# Nanobody mutants against a YCII-related domain-containing protein

The target was a YCII-related domain-containing protein from Actinomycetes.

Target sequence: MRFLLMHRLDESASEAWNPSPEFVARMGGLVEDWINRGILITAEGVHPSAKGARVRKEHGAAVSATDGPFTEAKEVIGGFVLINAADRAEAVAHAAQYADLFDAVEVEVRQVVEFEDLPA

Starting nanobody, numbered sequentially along the chain: EVQLVESGGGLVKPGGSLRLSCAASGFTFILYNMAWFRQAPGKEREFVSAINVVGKTDYVDSVKGRFTISRDNAKNSLYLQMNSLRAEDTAVYYCAARMAFMPQPDDSAYWGQGTLVTVSS

Predicted structure:
Amino acid sequence: MRFLLMHRLDESASEAWNPSPEFVARMGGLVEDWINRGILITAEGVHPSAKGARVRKEHGAAVSATDGPFTEAKEVIGGFVLINAADRAEAVAHAAQYADLFDAVEVEVRQVVEFEDLPA
Amino acid sequence: EVQLVESGGGLVKPGGSLRLSCAASGFTFILYNMAWFRQAPGKEREFVSAINVVGKTDYVDSVKGRFTISRDNAKNSLYLQMNSLRAEDTAVYYCAARMAFMPQPDDSAYWGQGTLVTVSS
């Protein structure tokens, strides 16, 4: 099974832009382990929300777009990781290892839709 | 101190081959997506190829099938094998690195100083 790990963090925190040497070392070890075990499929960080936008369609309204930065939000999307896991419980355990590297982060864990998910 | 040092450039005839190398130091290489860019005289710097932290590759259409990007995490090195070289491949080639797991400011990429590739008939 494949799972999307979407992480959100506070862009105003200096740690978001200046990770400690300890964080970098722990992240490097985790990533090496996940590559060697076939857990890590891909990962990307995203640009600051100031370069982003939200596009919204509400019922009965025209499509609207709001440029960043998203100053009303406490936390914004910082990136994503795509992983292999046997089930949701294993995916959550992997996400917990990843989240534990940060001082503060939210990781949303979502199963990717696949043909193998179709009922027999 | 962060360093990216390109090598392997030179003069080659059309149809020839070159292998570029980029030696990286001063950062945790395995956490970074790596890329090659090039800049021809009088032109803007353009994307050539990238390889992400899991080895997935991407290429600009004009080099597909001719160029091969690779990385060696144990040696902290990025490579570009360039085959079937053409005059339009003449440029200074730059190694670039960006962290894969966190949001990055526009100016956060690390860049090398470049290596010159000249393809001349």

Every structure, and every gain, loss or tie described here, was computed rather than measured.

1. Arg98Leu/Phe101His came out behind the starting design in the prediction. In the binder's CDR3, Phe101 had rested against target Val31 and Ala43 and made a backbone hydrogen bond to His7, while Arg98 had only grazed target His47. The mutant could not be placed reliably. Polar histidine may have suited that nonpolar patch poorly, but its effect was not separated from the loss of arginine.

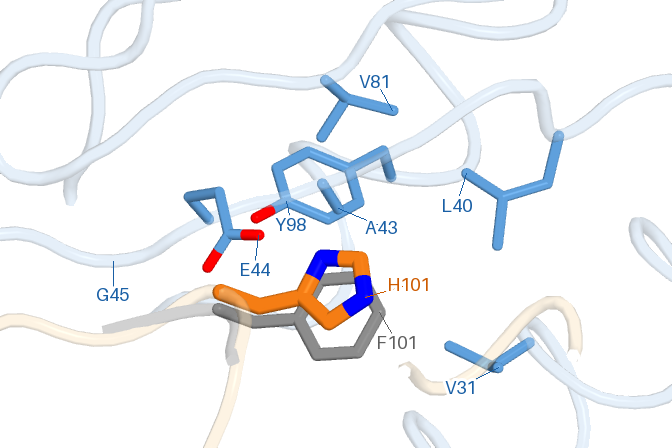
Phe101His near target Val31, Ala43 and Tyr98, with the old side chain in gray, the new one in orange and target residues in blue. These views use one predicted model apiece and draw its polar contacts as dashes; the text follows the consensus of the predictions, so the two can differ.

2. With Leu31Phe/Pro103His, computed binding went down. Leu31 in CDR1 had lain along a target helix at Met27, Gly28 and Val31, and Pro103 in CDR3 had met target Leu9, Trp17 and Gly78. No dependable arrangement emerged, so crowding of the helix by the larger ring was only one possible cause.

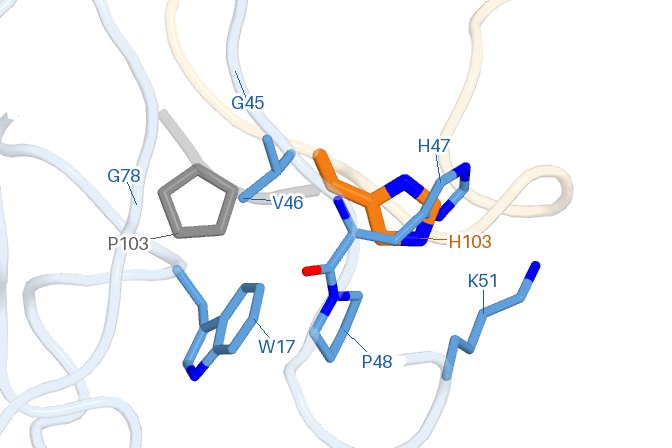
Pro103His, overlaid on the earlier design's pose, near target Trp17, His47 and Gly78.

3. Leu31Val/Asp106Ser left computed binding about the same and was not kept. The shorter valine still reached target Met27 and Val31, though not Gly28. In CDR3, Ser106 stayed against target Lys51 but lacked the aspartate's salt bridge to it and hydrogen bond to His47, which suggested that these polar links contributed little.

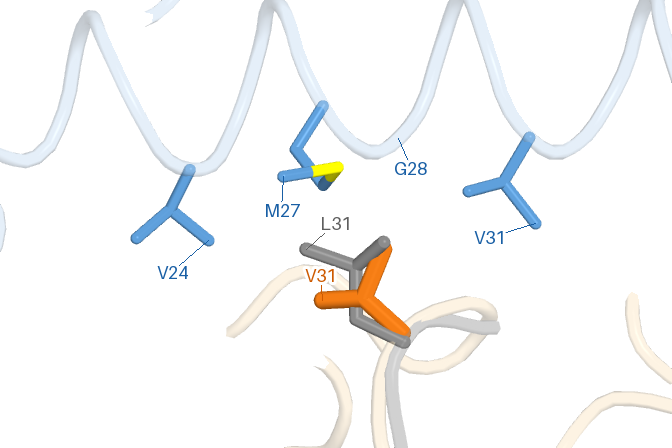
Leu31Val beside target Met27, Gly28 and Val31.

4. Met102Phe came out ahead in the prediction and became the working design. This CDR3 position kept its contacts with target Pro19 and Phe23 and exchanged Ala16 for Met27. A broad, rigid ring probably filled this hydrophobic surface better than flexible methionine did, and as the only replacement it accounted for the gain.

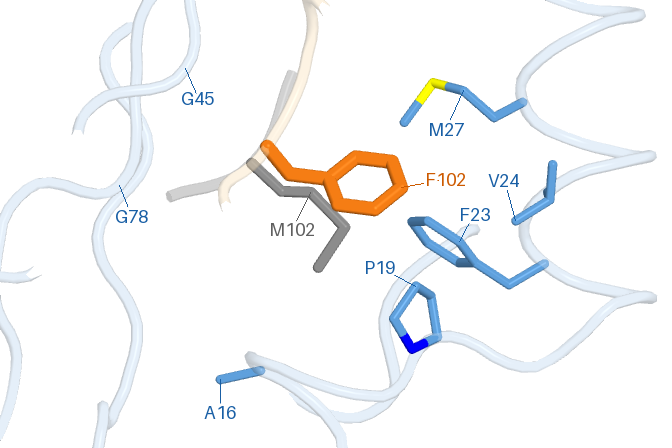
Met102Phe among target Ala16, Pro19, Phe23 and Met27.

5. Val54Gly/Pro103Phe sent computed binding up, and both replacements were carried forward. Pro103 had by then been touching only target Trp17, whereas phenylalanine also reached His47 and Pro48. In CDR2, glycine gave up the valine's packing on target Leu40, Ile41 and Thr42, merely brushing Ile41. Meanwhile binder Asn52 gained a hydrogen bond to target Thr42, and binder Val53 and Ile30 met target Leu40 and Val31, respectively. The added ring, a resettled CDR2 or both could have helped.

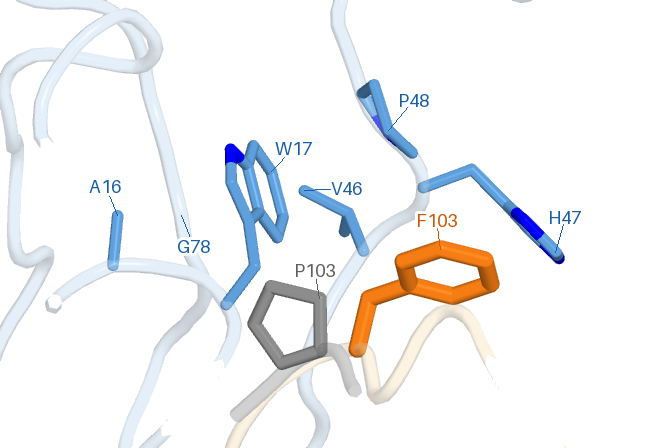
Pro103Phe beside target Trp17, His47 and Pro48.

6. Phe101Val/Ser108Ile/Ala109Gly, all in CDR3, finished ahead in the prediction and took over as the working design. Val101 retained target Met27 and Ala43 but let go of Val31 and Val81. Ile108 skimmed target His47, and position 109 still made no lasting contact. Binder Phe102 gained target Val24 and binder Phe103 gained Val46, while binder Ile30 lost Val31. A smaller residue at 101 may have let the neighboring rings settle, although no replacement was tested alone.

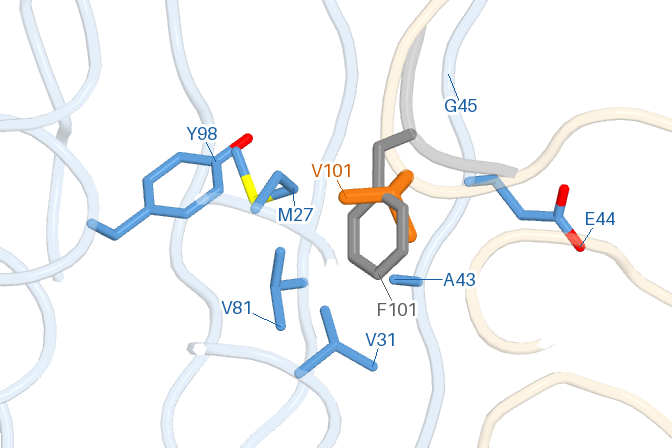
Phe101Val among target Met27, Val31, Ala43 and Val81.

7. Ala100Lys/Val101Ala/Phe102Ile fell far behind in the prediction. Binder Ala100 had sat lightly against target Ala43, Glu44 and Gly45, while binder Val101 and Phe102 had covered the hydrophobic surface around target Met27. No credible complex was obtained. Shrinking two nonpolar side chains while adding a long, charged one plausibly disrupted the center of the interface.

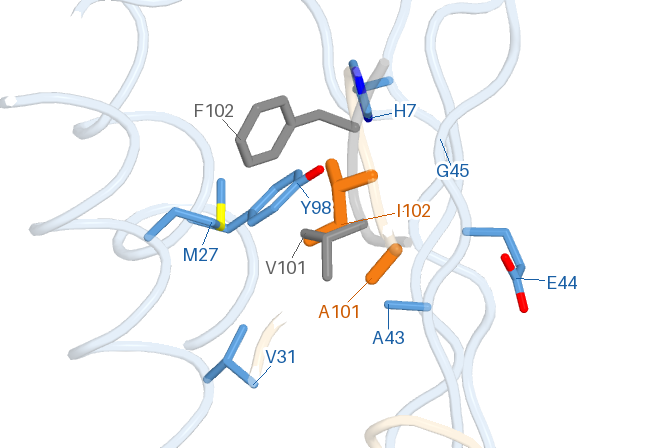
Phe102Ile and Val101Ala near target Met27, Val31, Ala43 and Tyr98.

8. For Leu31Asp/Phe102Asp, computed binding went down sharply. The leucine had covered target Met27, Gly28 and Val31, and the phenylalanine Pro19, Phe23, Val24 and Met27. The mutant's position on the target was uncertain. Carboxylates are costly to remove from water, and these nonpolar surfaces presumably offered nothing in return.

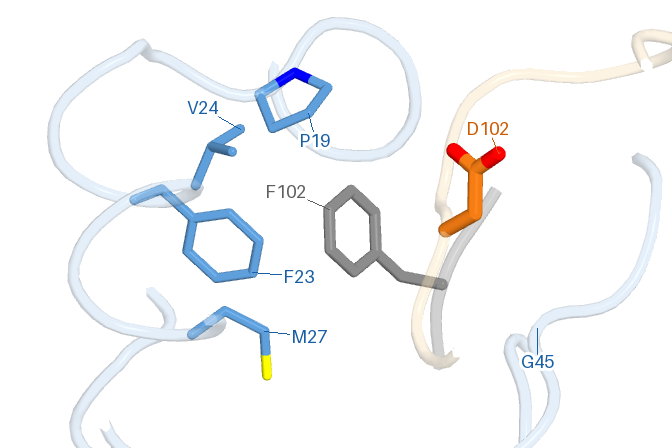
Phe102Asp near target Pro19, Phe23, Val24 and Met27.

9. Gly54Val/Ile108Ser, which restored two starting residues, came out behind in the prediction. Valine pressed on target Leu40 and Ile41, which glycine had only brushed, but binder Asn52 lost its hydrogen bond to target Thr42. Ser108 also lacked the isoleucine's faint contact with target His47. At least one of Gly54 and Ile108 therefore seemed useful, despite how little either touched.

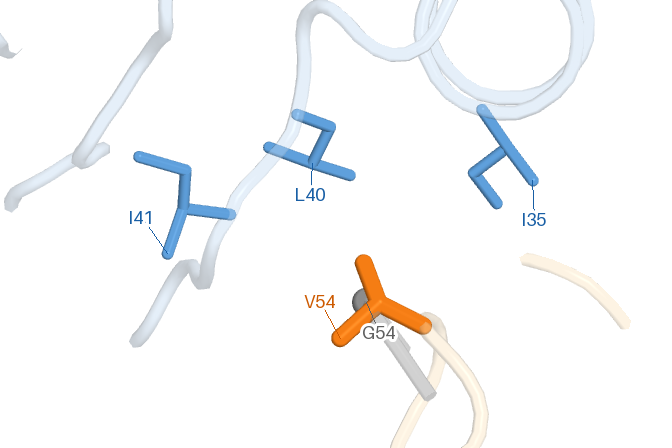
Gly54Val beside target Ile35, Leu40 and Ile41.

10. Phe102Met brought computed binding down. Where the ring had spanned target Pro19, Phe23, Val24 and Met27, methionine made only a glancing contact with Gly45. New packing of binder Thr28 on target Val24 and binder Ile30 on target Val31 did not compensate. The preference for phenylalanine thus held in a second background.

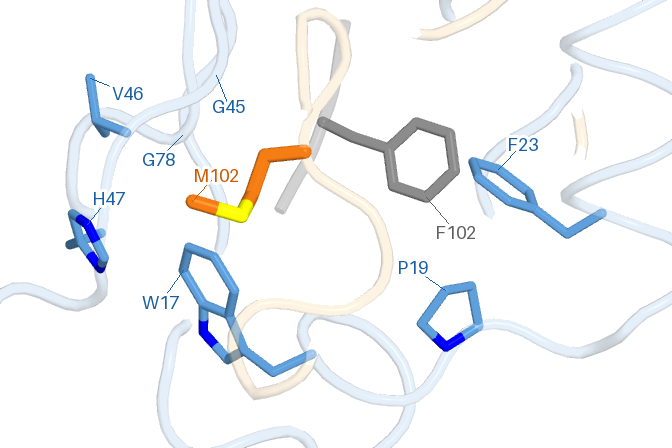
Phe102Met with target Pro19, Phe23 and Gly45.

11. Leu31Pro/Phe103Tyr/Pro105Ala ended far behind in the prediction. The binder shifted on the target: Pro31 retained only target Gly28, Tyr103 retained only target Trp17, and Ala105 scarcely reached that tryptophan, on which proline had rested. Binder Ile30 lost target Gly28 and Ile35, and binder Phe102 lost Val24. Proline may have distorted CDR1, but the three effects could not be separated.

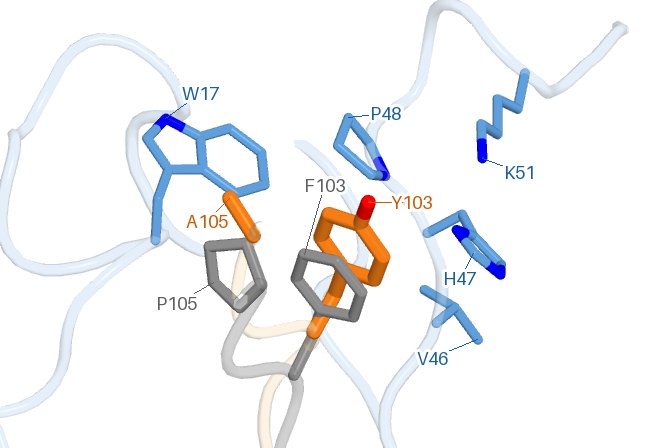
Phe103Tyr and Pro105Ala near target Trp17, His47 and Pro48.

12. Asn33Ser/Asn52Arg finished roughly level in the prediction, so the working design stayed. Hydrogen bonds from CDR1 Asn33 to target Glu44 and from CDR2 Asn52 to target Thr42 gave way to marginal contacts, while binder Ile30 and Val101 both picked up target Val31. Either the bonds were worth little or the new packing offset them.

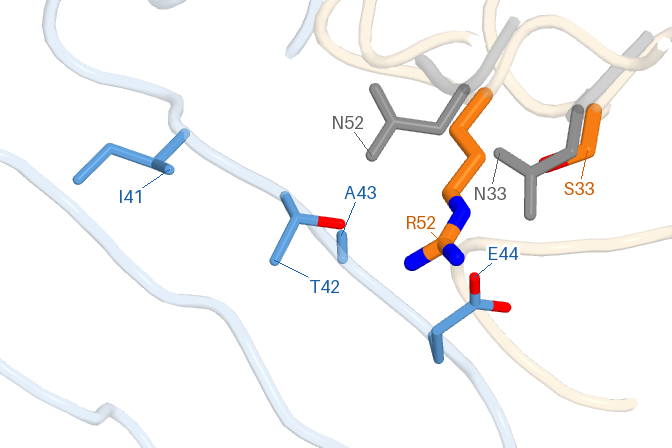
Asn52Arg and Asn33Ser beside target Thr42 and Glu44.

13. With Ile30Tyr/Phe103Leu, computed binding went a long way down. Ile30 in CDR1 had fitted against target helix residues Gly28, Glu32 and Ile35, and binder Phe103 against target Trp17, Val46, His47 and Pro48. The mutant had no convincing placement. Tyrosine may have been too bulky for the helix, or leucine a poor substitute for a flat ring.

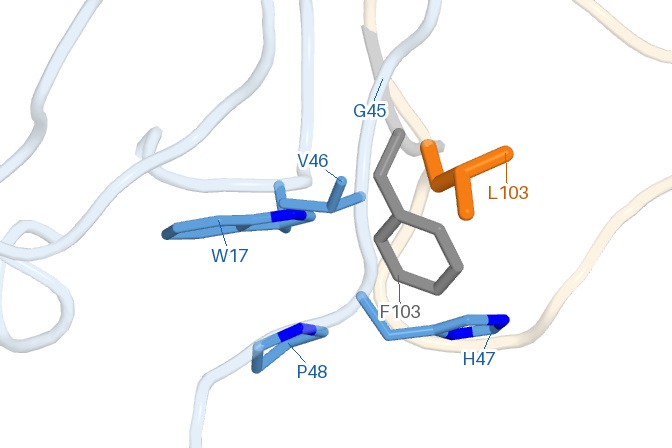
Phe103Leu near target Trp17, Val46, His47 and Pro48.

14. Phe103Gln came out behind in the prediction. Glutamine kept target Trp17 but traded Val46, His47 and Pro48 for Leu9 and Gly78. Binder Phe102 lost target Val24, and binder Gln104 lost Pro19. Binder Ile30 and Val101 gained target Val31, and Val101 a backbone hydrogen bond to target Tyr98, yet these apparently did not make up for the missing aromatic packing.

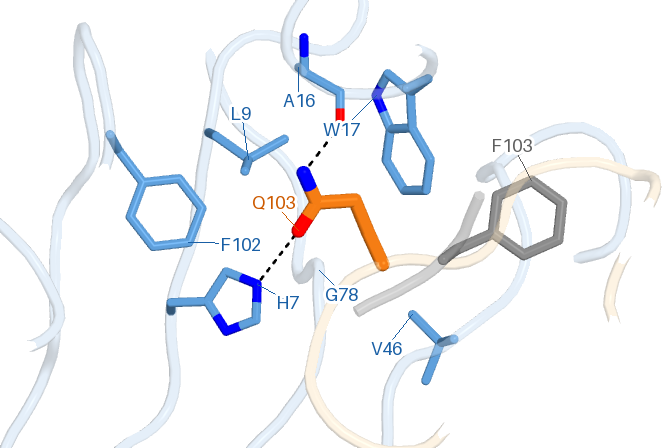
Phe103Gln among target Leu9, Trp17, Val46 and Gly78.

15. Val53Asn/Phe103Tyr made little difference to computed binding and was not adopted. Tyrosine reproduced the phenylalanine's contacts with target Trp17, Val46, His47 and Pro48. In CDR2, Asn53 traded packing on target Leu40 for loose contacts with Val31, Ile35, Leu40 and Ala43, and binder Ile30 gained target Val31. Tyrosine thus looked acceptable, pointing to the other replacements as likelier causes of the drop in mutant 11.

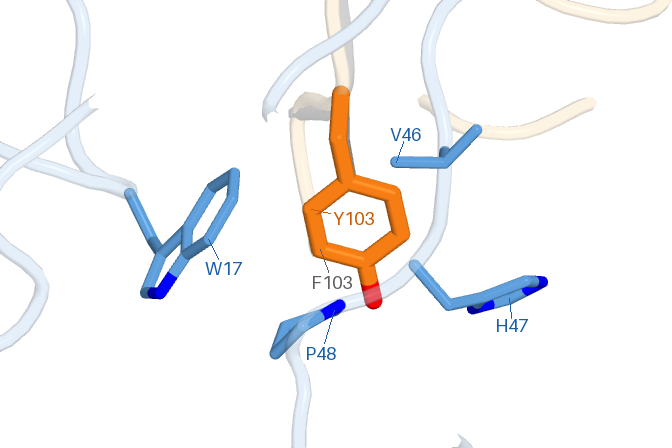
Phe103Tyr beside target Trp17, Val46, His47 and Pro48.

16. Met99Leu essentially tied with the working design in the prediction, and methionine was retained. Neither side chain at this CDR3 position made a persistent contact with the target, consistent with a conservative exchange having little effect.

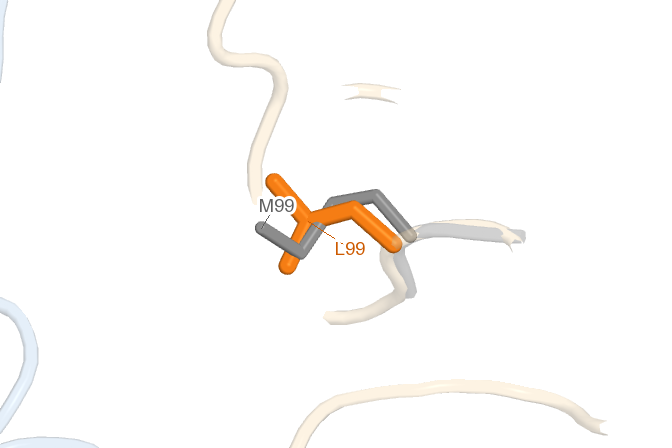
Met99Leu, with no target residue close enough to be drawn.

17. With Asn52Gly/Pro105Glu, computed binding went up, and both replacements entered the working design. Gly52 gave up the hydrogen bond to target Thr42. Glu105 replaced proline's packing on target Trp17 with a backbone-to-backbone hydrogen bond to that residue, and binder Val101 gained target Tyr98. Proline restricts the backbone and lacks an amide hydrogen, so its removal may have mattered more than the new charge, though Gly52 could also have contributed.

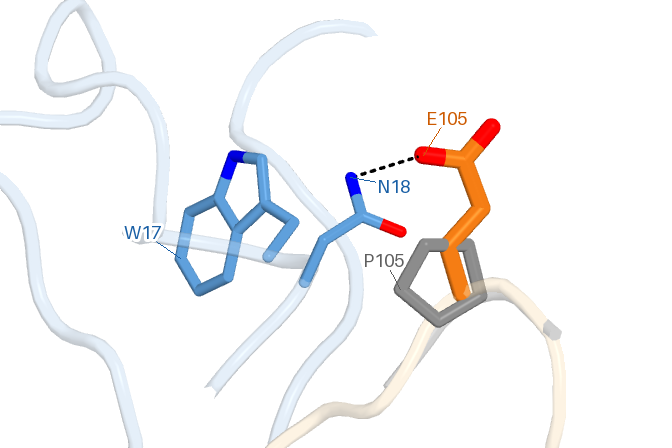
Pro105Glu beside target Trp17 and Asn18.

18. Val101Gln came out behind in the prediction. Glutamine kept target Ala43 and reached Val31 but lost Met27 and Tyr98, while binder Ala100 settled onto target Ala43. A longer side chain with a polar tip probably suited this largely hydrophobic site less well than compact valine.

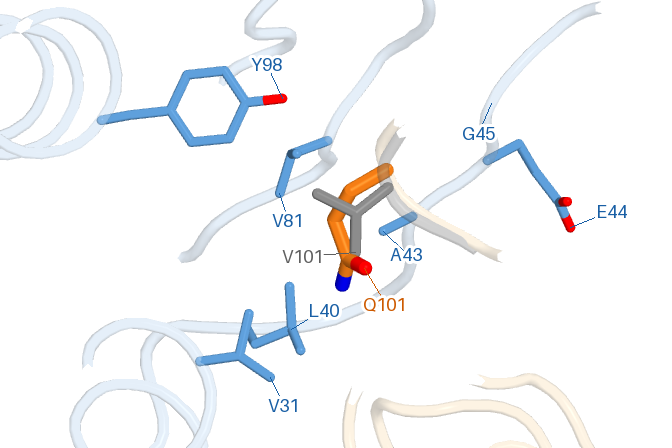
Val101Gln among target Val31, Ala43, Val81 and Tyr98.

The best design overall was mutant 17, carrying Asn52Gly/Val54Gly/Phe101Val/Met102Phe/Pro103Phe/Pro105Glu/Ser108Ile/Ala109Gly. It came out far ahead of the start in the prediction, with a moderately confident modelled interface.

Final sequence: EVQLVESGGGLVKPGGSLRLSCAASGFTFILYNMAWFRQAPGKEREFVSAIGVGGKTDYVDSVKGRFTISRDNAKNSLYLQMNSLRAEDTAVYYCAARMAVFFQEDDIGYWGQGTLVTVSS

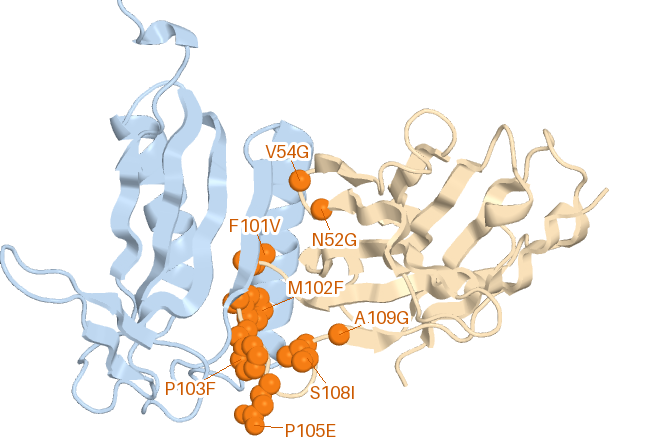
The whole final complex, with the target in pale blue, the binder in pale orange and side chains that differ from the start as orange spheres.

The predictions favored a mainly hydrophobic interface centered on binder positions 101 to 103. The clearest preference was for phenylalanine at 102, against target Pro19, Phe23, Val24 and Met27. Position 103 did best with an aromatic ring against target Trp17, Val46, His47 and Pro48, and tyrosine appeared to serve about as well as phenylalanine. At 101, compact, nonpolar valine suited target Met27, Ala43 and Tyr98. In CDR1, aliphatic Ile30 and Leu31 covered the target helix from Met27 to Ile35, with valine apparently tolerated at 31.

Glycines at binder positions 52, 54 and 109, Ile108, and Glu105 with its backbone bond to target Trp17 were favored only in combinations, so their individual value remained uncertain. Binder Asn33 and Arg98 ended with a hydrogen bond and a salt bridge, respectively, to target Glu44, but several polar side-chain links were lost along the way without a net predicted cost. The predictions argued against polar or charged residues at binder positions 101 to 103 and against giving up either ring. Less directly, from combined replacements, they also disfavored aromatics at 30 or 31 and aspartate or proline at 31.